Side-chain substitutions in a nanobody against a bacterial sulfur carrier protein

A loop phenylalanine stood at the centre of the site on the target, the bacterial molybdopterin synthase sulfur carrier subunit. The binder, a nanobody, surrounded this aromatic ring with residues from its framework and all three of its binding loops (CDRs). Every structure and change in binding described here came from computation, and none from experiment.

Target sequence: MPSHRVLLFATLRDLAGQESVNVHLPAEATVGQLRRALAEQYPALTPYLDTAIIAVNHAFTTDDTPIHPEDEIAAFPPVSGG

Starting binder: QVQLQESGGGLVQAGGSLRLSCAASGRTFSIAEMGWFRQAPGTEREFVAAINARDGDTYYADSVKGRFTISIDKAKNTVYLQMNSLKPEDTAVYYCAALSSLSPREEELYWGQGTQVTVSS

Predicted complex (target, then binder):
């Protein structure tokens, strides 16, 4: 199962204690599946993942947006400034 | 750092139109994308539309396709959301967002304060 690297920003980075995490997902996955996999594989992030803003290759997404292992994925909390 | 200021919200009858504006200031050279999100009471903030600040490519949530148009005036660092054929379910606070990127580890997400749109039946 391919690994997807997710850059974590602001509160998410602080909760995980690291700047990025690796998430295991099928090669044909969506942002919505990524949210669920993050919650399962990194439980400390769970309180924030339903509302987190997920960007893929510097673009905003919806939960239906497809992702691939080579994509640059970033996660932001929805309410913190900066 | 980037500051965003929305304007153009208000009350409108169903079927009507509104045009939202969002002016960006500060370190605007680092903005990769701008867009609009909305949040109705008791719901999660949801994506509406985005425009790539460099090439102008646009994309929309399915619920607004064909009714909303996002555009950018690069000289003014201002994005617009033209909202036509408004429905009561479009009622929400609309938030401007800017995704700033100098490098993968220096991405920042900025929000405006929001502008209320209310669509009466």
């Amino acid at each position: 199962m391919p690994s997807h690297r997710v850059l974590l920003f602001a509160t998410l980075r602080d909760l995980a204690g690291q700047e990025s995490v690796n998430v295991h997902l099928p090669a044909e996955a969506t942002v919505g599946q990524l949210r669920r996999a993050l919650a399962e594989q990194y439980p400390a992030l769970t309180p924030y993942l339903d509302t987190a803003i997920i960007a893929v290759n510097h673009a905003f997404t919806t939960d239906d947006t497809p992702i691939h292992p080579e994509d640059e994925i970033a996660a932001f909390p929805p309410v913190s400034g900066g | 750092q980037v500051q965003l200021q929305e304007s153009g919200g208000g009350l409108v009858q169903a079927g009507g139109s509104l045009r939202l504006s969002c002016a960006a200031s500060g370190r605007t050279f680092s903005i990769a994308e701008m867009g609009w999100f909305r949040q109705a009471p008791g719901t999660e903030r949801e994506f509406v539309a985005a425009i790539n600040a460099r090439d102008g490519d646009t994309y929309y949530a399915d619920s607004v396709k064909g009714r909303f148009t996002i555009s950018i005036d690069k000289a003014k660092n201002t994005v617009y959301l033209q909202m036509n054929s408004l429905k009561p379910e479009d009622t929400a606070v609309y938030y401007c967002a800017a995704l700033s990127s100098l490098s993968p580890r220096e991405e920042e997400l900025y929000w405006g304060q929001g502008t209320q749109v209310t669509v009466s039946s």

Residues are numbered sequentially along each chain, without an antibody numbering scheme. The central ring, target F60, initially touched binder E33, F37, F47, Y59, A97, L99 and L109. Target I53 and F76 extended this hydrophobic surface, while target H58 met CDR3. Each variant was built on the best design so far, the incumbent, and compared with it.

The first variant combined E33A in CDR1 with E107L in CDR3, and the predicted effect was stronger binding. A33 still touched target F60 but gave up glutamate's hydrogen bond to its backbone. L107 lost a hydrogen bond to target H58, kept the packing against F9, H58 and F76, and removed a negative charge near target E72. Shedding charges beside aromatic rings may have outweighed the lost bonds, though neither substitution could be credited alone. Both were carried forward.

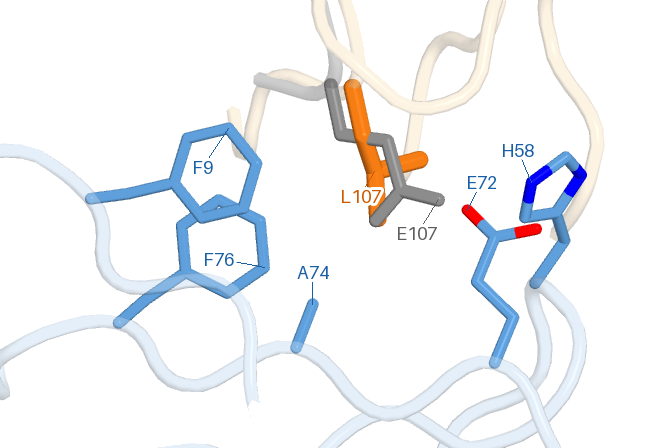
Binder E107L beside target F9, H58, E72, A74 and F76, with the old side chain gray, the new one orange and target residues blue. Here and below, any dashes link polar atoms that lie close in one sampled model; some don't hold up in repeat predictions, and the text doesn't count them.

The binder bearing L109T, in CDR3, was predicted to hold the target far less well than the incumbent. Leucine had bridged target I53, F60 and F76, whereas with threonine the complex could not be modelled reliably. A short, polar side chain probably covered this greasy patch poorly.

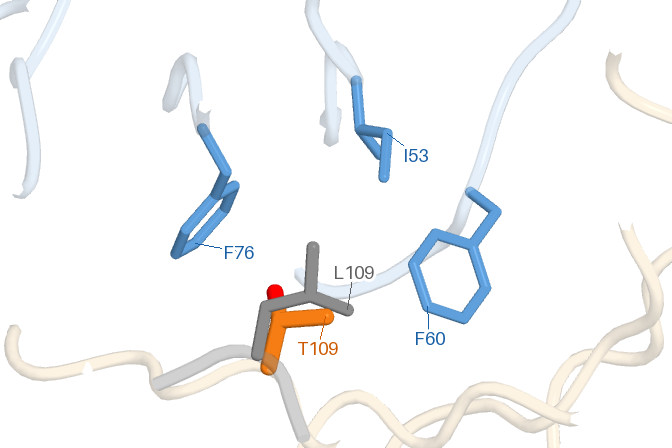
Binder L109T with target I53, F60 and F76.

Given L109M instead, the binder was expected to bind worse. Methionine reached the same target residues as leucine, but binder A97 lost touch with target F60, and binder L99 shifted from target A55 to H58. Hydrophobicity alone seemed insufficient, with leucine's shape perhaps fitting better. L109 stayed.

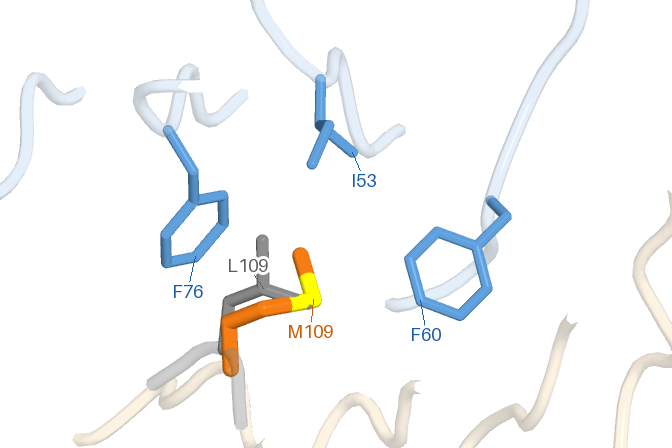
Binder L109M with target I53, F60 and F76.

The modelled effect of L107Y in CDR3 was binding neither stronger nor weaker. Tyrosine kept leucine's partners, reached target L7, E72 and A74, and hydrogen-bonded to H58 and E72. The richer contacts brought no evident gain, possibly because burying a hydroxyl costs its bonds to water, so the incumbent stood.

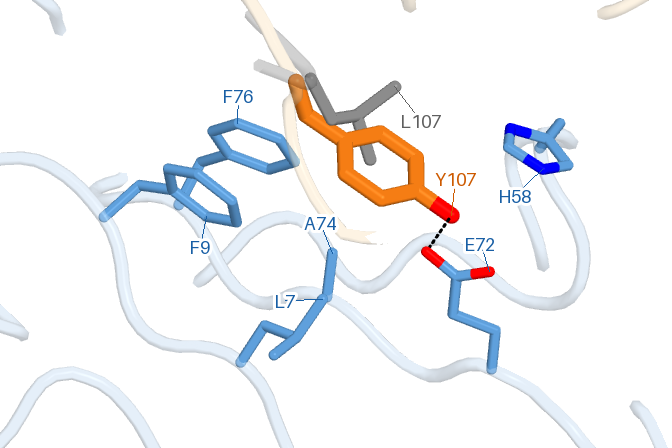
Binder L107Y among target L7, F9, H58, E72, A74 and F76.

With A97F and S101K together in CDR3, the binder was predicted to stick far worse than the incumbent. A97 had rested against target F60 and S101 had hydrogen-bonded to target H58, but no trustworthy arrangement emerged for the variant. Either larger side chain might have crowded the interface, and both were dropped.

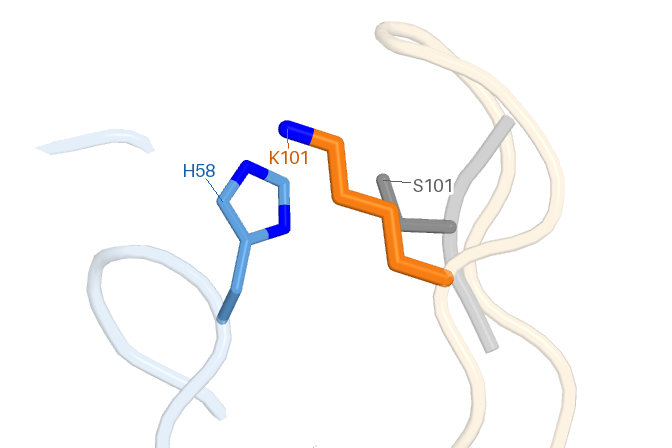
Binder S101K beside target H58.

Given E106R and L107M in CDR3, the binder was expected to bind much as before. Position 106 made no lasting contact with either charge. Methionine at 107 kept target H58 and traded F9 and F76 for A74. Together with the tyrosine variant, this suggested that 107 accepted various large, uncharged side chains. Neither substitution was kept.

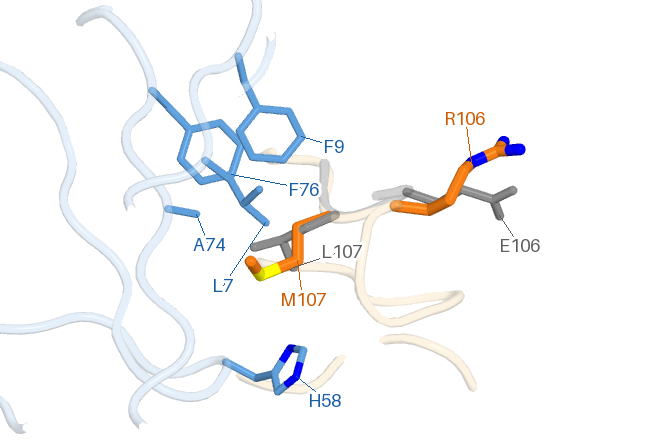
Binder L107M and E106R with target L7, F9, H58, A74 and F76.

The computed effect of L99V in CDR3 was much weaker binding. Leucine had nestled among target A55, A59, F60 and F76, and the valine variant could not be placed on the target with confidence. Valine, shorter and branched next to the backbone, probably lacked the reach. L99 was retained.

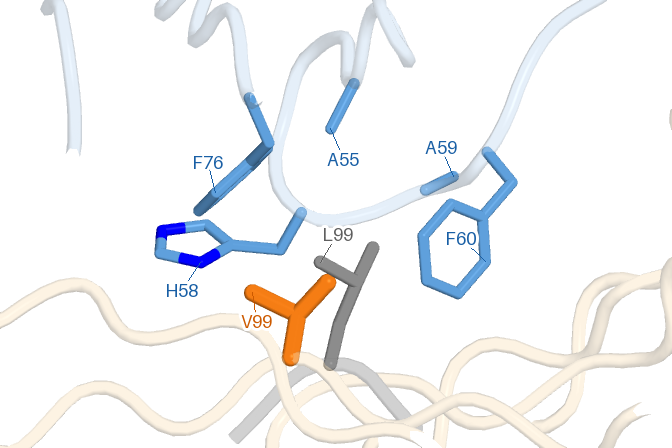
Binder L99V with target A55, H58, A59, F60 and F76.

The binder carrying S101N in CDR3 was predicted to stick about as well as the incumbent. Asparagine touched target H58 and hydrogen-bonded to it, just as serine had. One small polar residue apparently stood in for another, and serine stayed.

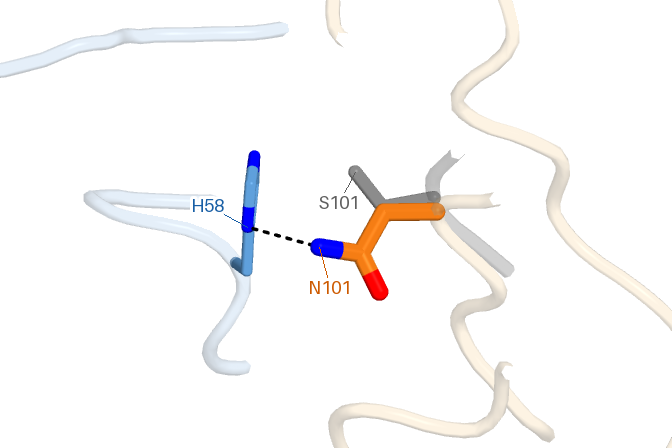
Binder S101N beside target H58.

With A50P in CDR2, the binder was expected to bind less well. Both alanine and proline touched target F60, but the contact between that ring and binder A97 disappeared. Proline restricts the backbone and lacks an amide hydrogen, so it may have distorted the ring's surroundings. It was not adopted.

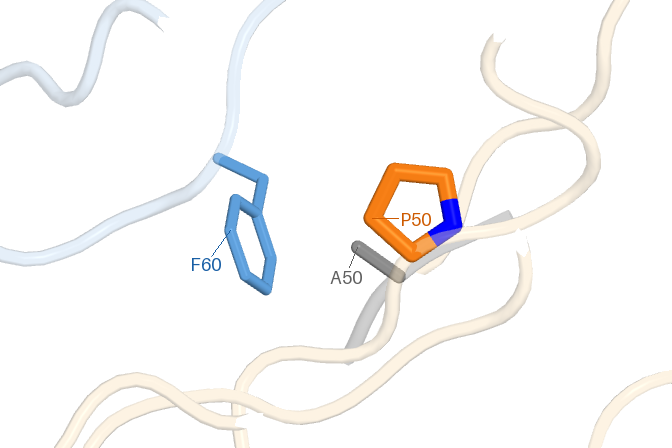
Binder A50P beside target F60.

E108D in CDR3 left predicted binding about the same. Glutamate had only grazed target F76, and aspartate did likewise. Shortening a peripheral side chain while preserving its charge seemed to matter little, and the incumbent remained.

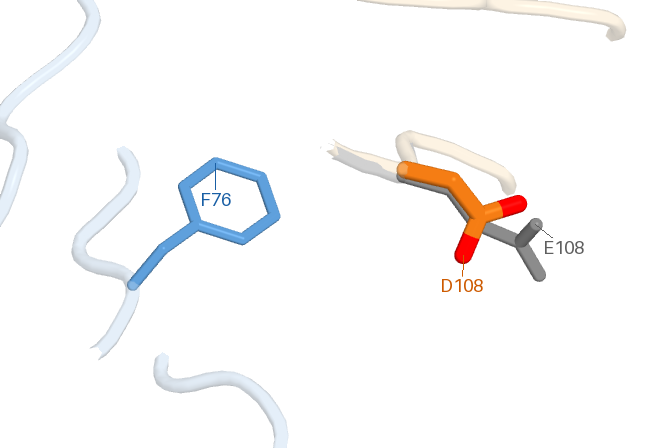
Binder E108D near target F76.

The binder bearing L109I in CDR3 was modelled as sticking worse than the incumbent. Isoleucine still met target I53, F60 and F76, while target H58 gained contact with binder L99 and lost packing with binder S101. These shifts did not clearly explain the decline, but as with methionine, leucine's particular shape appeared to count. Leucine stayed.

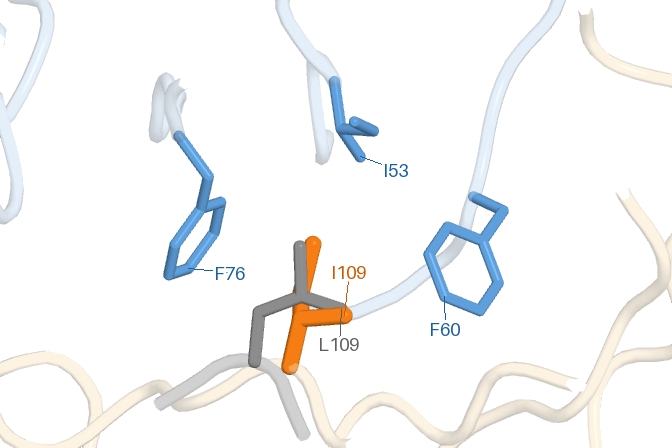
Binder L109I with target I53, F60 and F76.

Given N52R in CDR2, the binder was expected to bind better. Asparagine had scarcely reached target A59, whereas arginine lay against H58 and A59 and hydrogen-bonded to the backbone of N57. Binder Y59 also gained contact with target A59, though L99 and L107 gave up some of their earlier contacts. A long side chain tipped with hydrogen-bond donors plausibly suited this loop. The variant became the incumbent.

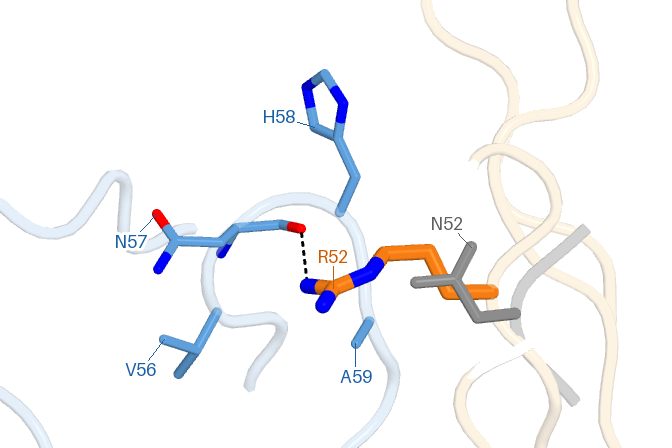
Binder N52R with target V56, N57, H58 and A59.

The predicted effect of A32I in CDR1 together with R52N in CDR2 was far weaker binding. Isoleucine touched target H58 as alanine had, but asparagine surrendered arginine's hold on the loop, and binder A97 parted from target F60. Undoing the preceding gain presumably explained part of the drop. Bulk at 32 may have added to it but was never tested alone. Both were discarded.

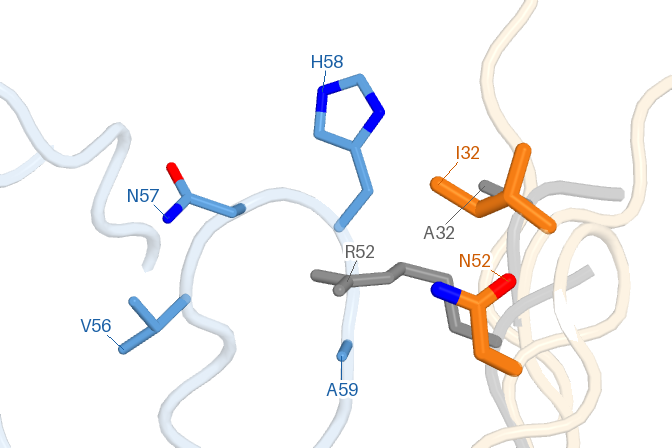
Binder R52N and A32I with target V56, N57, H58 and A59.

The binder carrying R52L in CDR2 and R105I in CDR3 was predicted to hold on far worse than the incumbent. Leucine touched only target A59, without the hydrogen bond to N57. Isoleucine merely brushed target F9, removing a like charge near target R5 but also the salt bridge to E19. Either lost polar interaction could have been costly, and both arginines stayed.

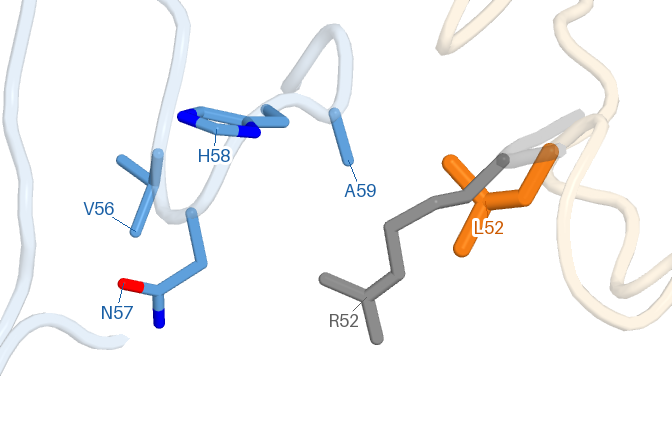
Binder R52L with target V56, N57, H58 and A59.

Given A32S in CDR1, the binder was expected to bind worse. Serine kept alanine's contact with target H58 and added a hydrogen bond to its backbone, yet binder R52 and L99 both lost their packing against that histidine. The new bond may have cost its neighbours more than it supplied, and alanine was kept.

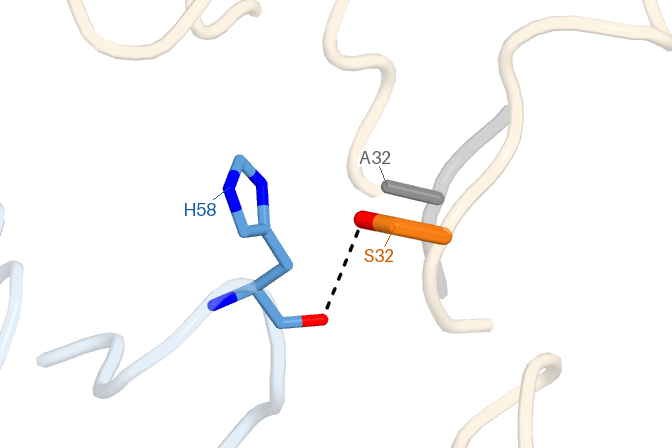
Binder A32S beside target H58.

The predicted effect of S101V in CDR3 was stronger binding. In this incumbent, serine only skimmed target H58 and no longer made its earlier hydrogen bond, whereas valine sat against the histidine. A compact nonpolar group probably used the space better than an idle hydroxyl. The substitution was carried forward.

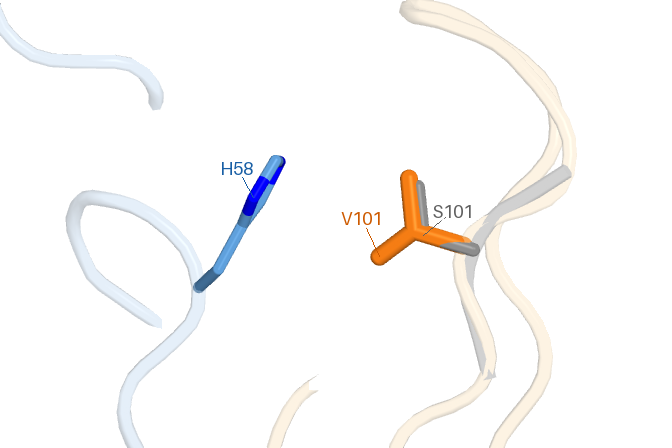
Binder S101V beside target H58.

The best design overall thus carried E33A, N52R, S101V and E107L. It was predicted to bind far better than the starting nanobody, and its interface was modelled with confidence.

Final binder: QVQLQESGGGLVQAGGSLRLSCAASGRTFSIAAMGWFRQAPGTEREFVAAIRARDGDTYYADSVKGRFTISIDKAKNTVYLQMNSLKPEDTAVYYCAALSVLSPRELELYWGQGTQVTVSS

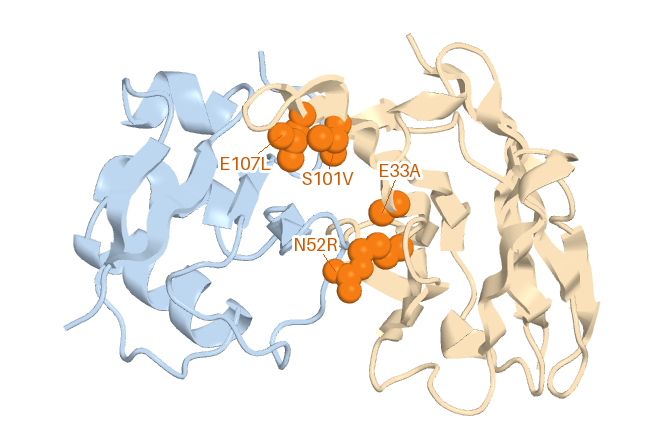
The whole final complex, with the target pale blue, the binder pale orange and side chains that differ from the start as orange spheres.

For this target, the predictions favored a closely fitted hydrophobic core, with binder L99 and L109 against target F60 and F76, and binder F37, L109 and W111 against target I53. Alanines at binder 33, 50 and 97 completed the surroundings of target F60. Along the target's N57 to A59 loop, the predictions favored arginine at binder 52 to reach the backbone, with alanine at 32 and a compact valine at 101 beside H58. Binder 107 accepted several large, uncharged residues, and the best design retained the salt bridge from binder R105 to target E19.

The predictions argued against shortening or reshaping the core leucines, and against proline at 50 or serine at 32. Enlarging 97 and 101 together also fared badly, as did making 52 and 105 both hydrophobic. Extra contacts or hydrogen bonds did not by themselves improve predicted binding, so each substitution was best judged together with its effect on neighbouring residues.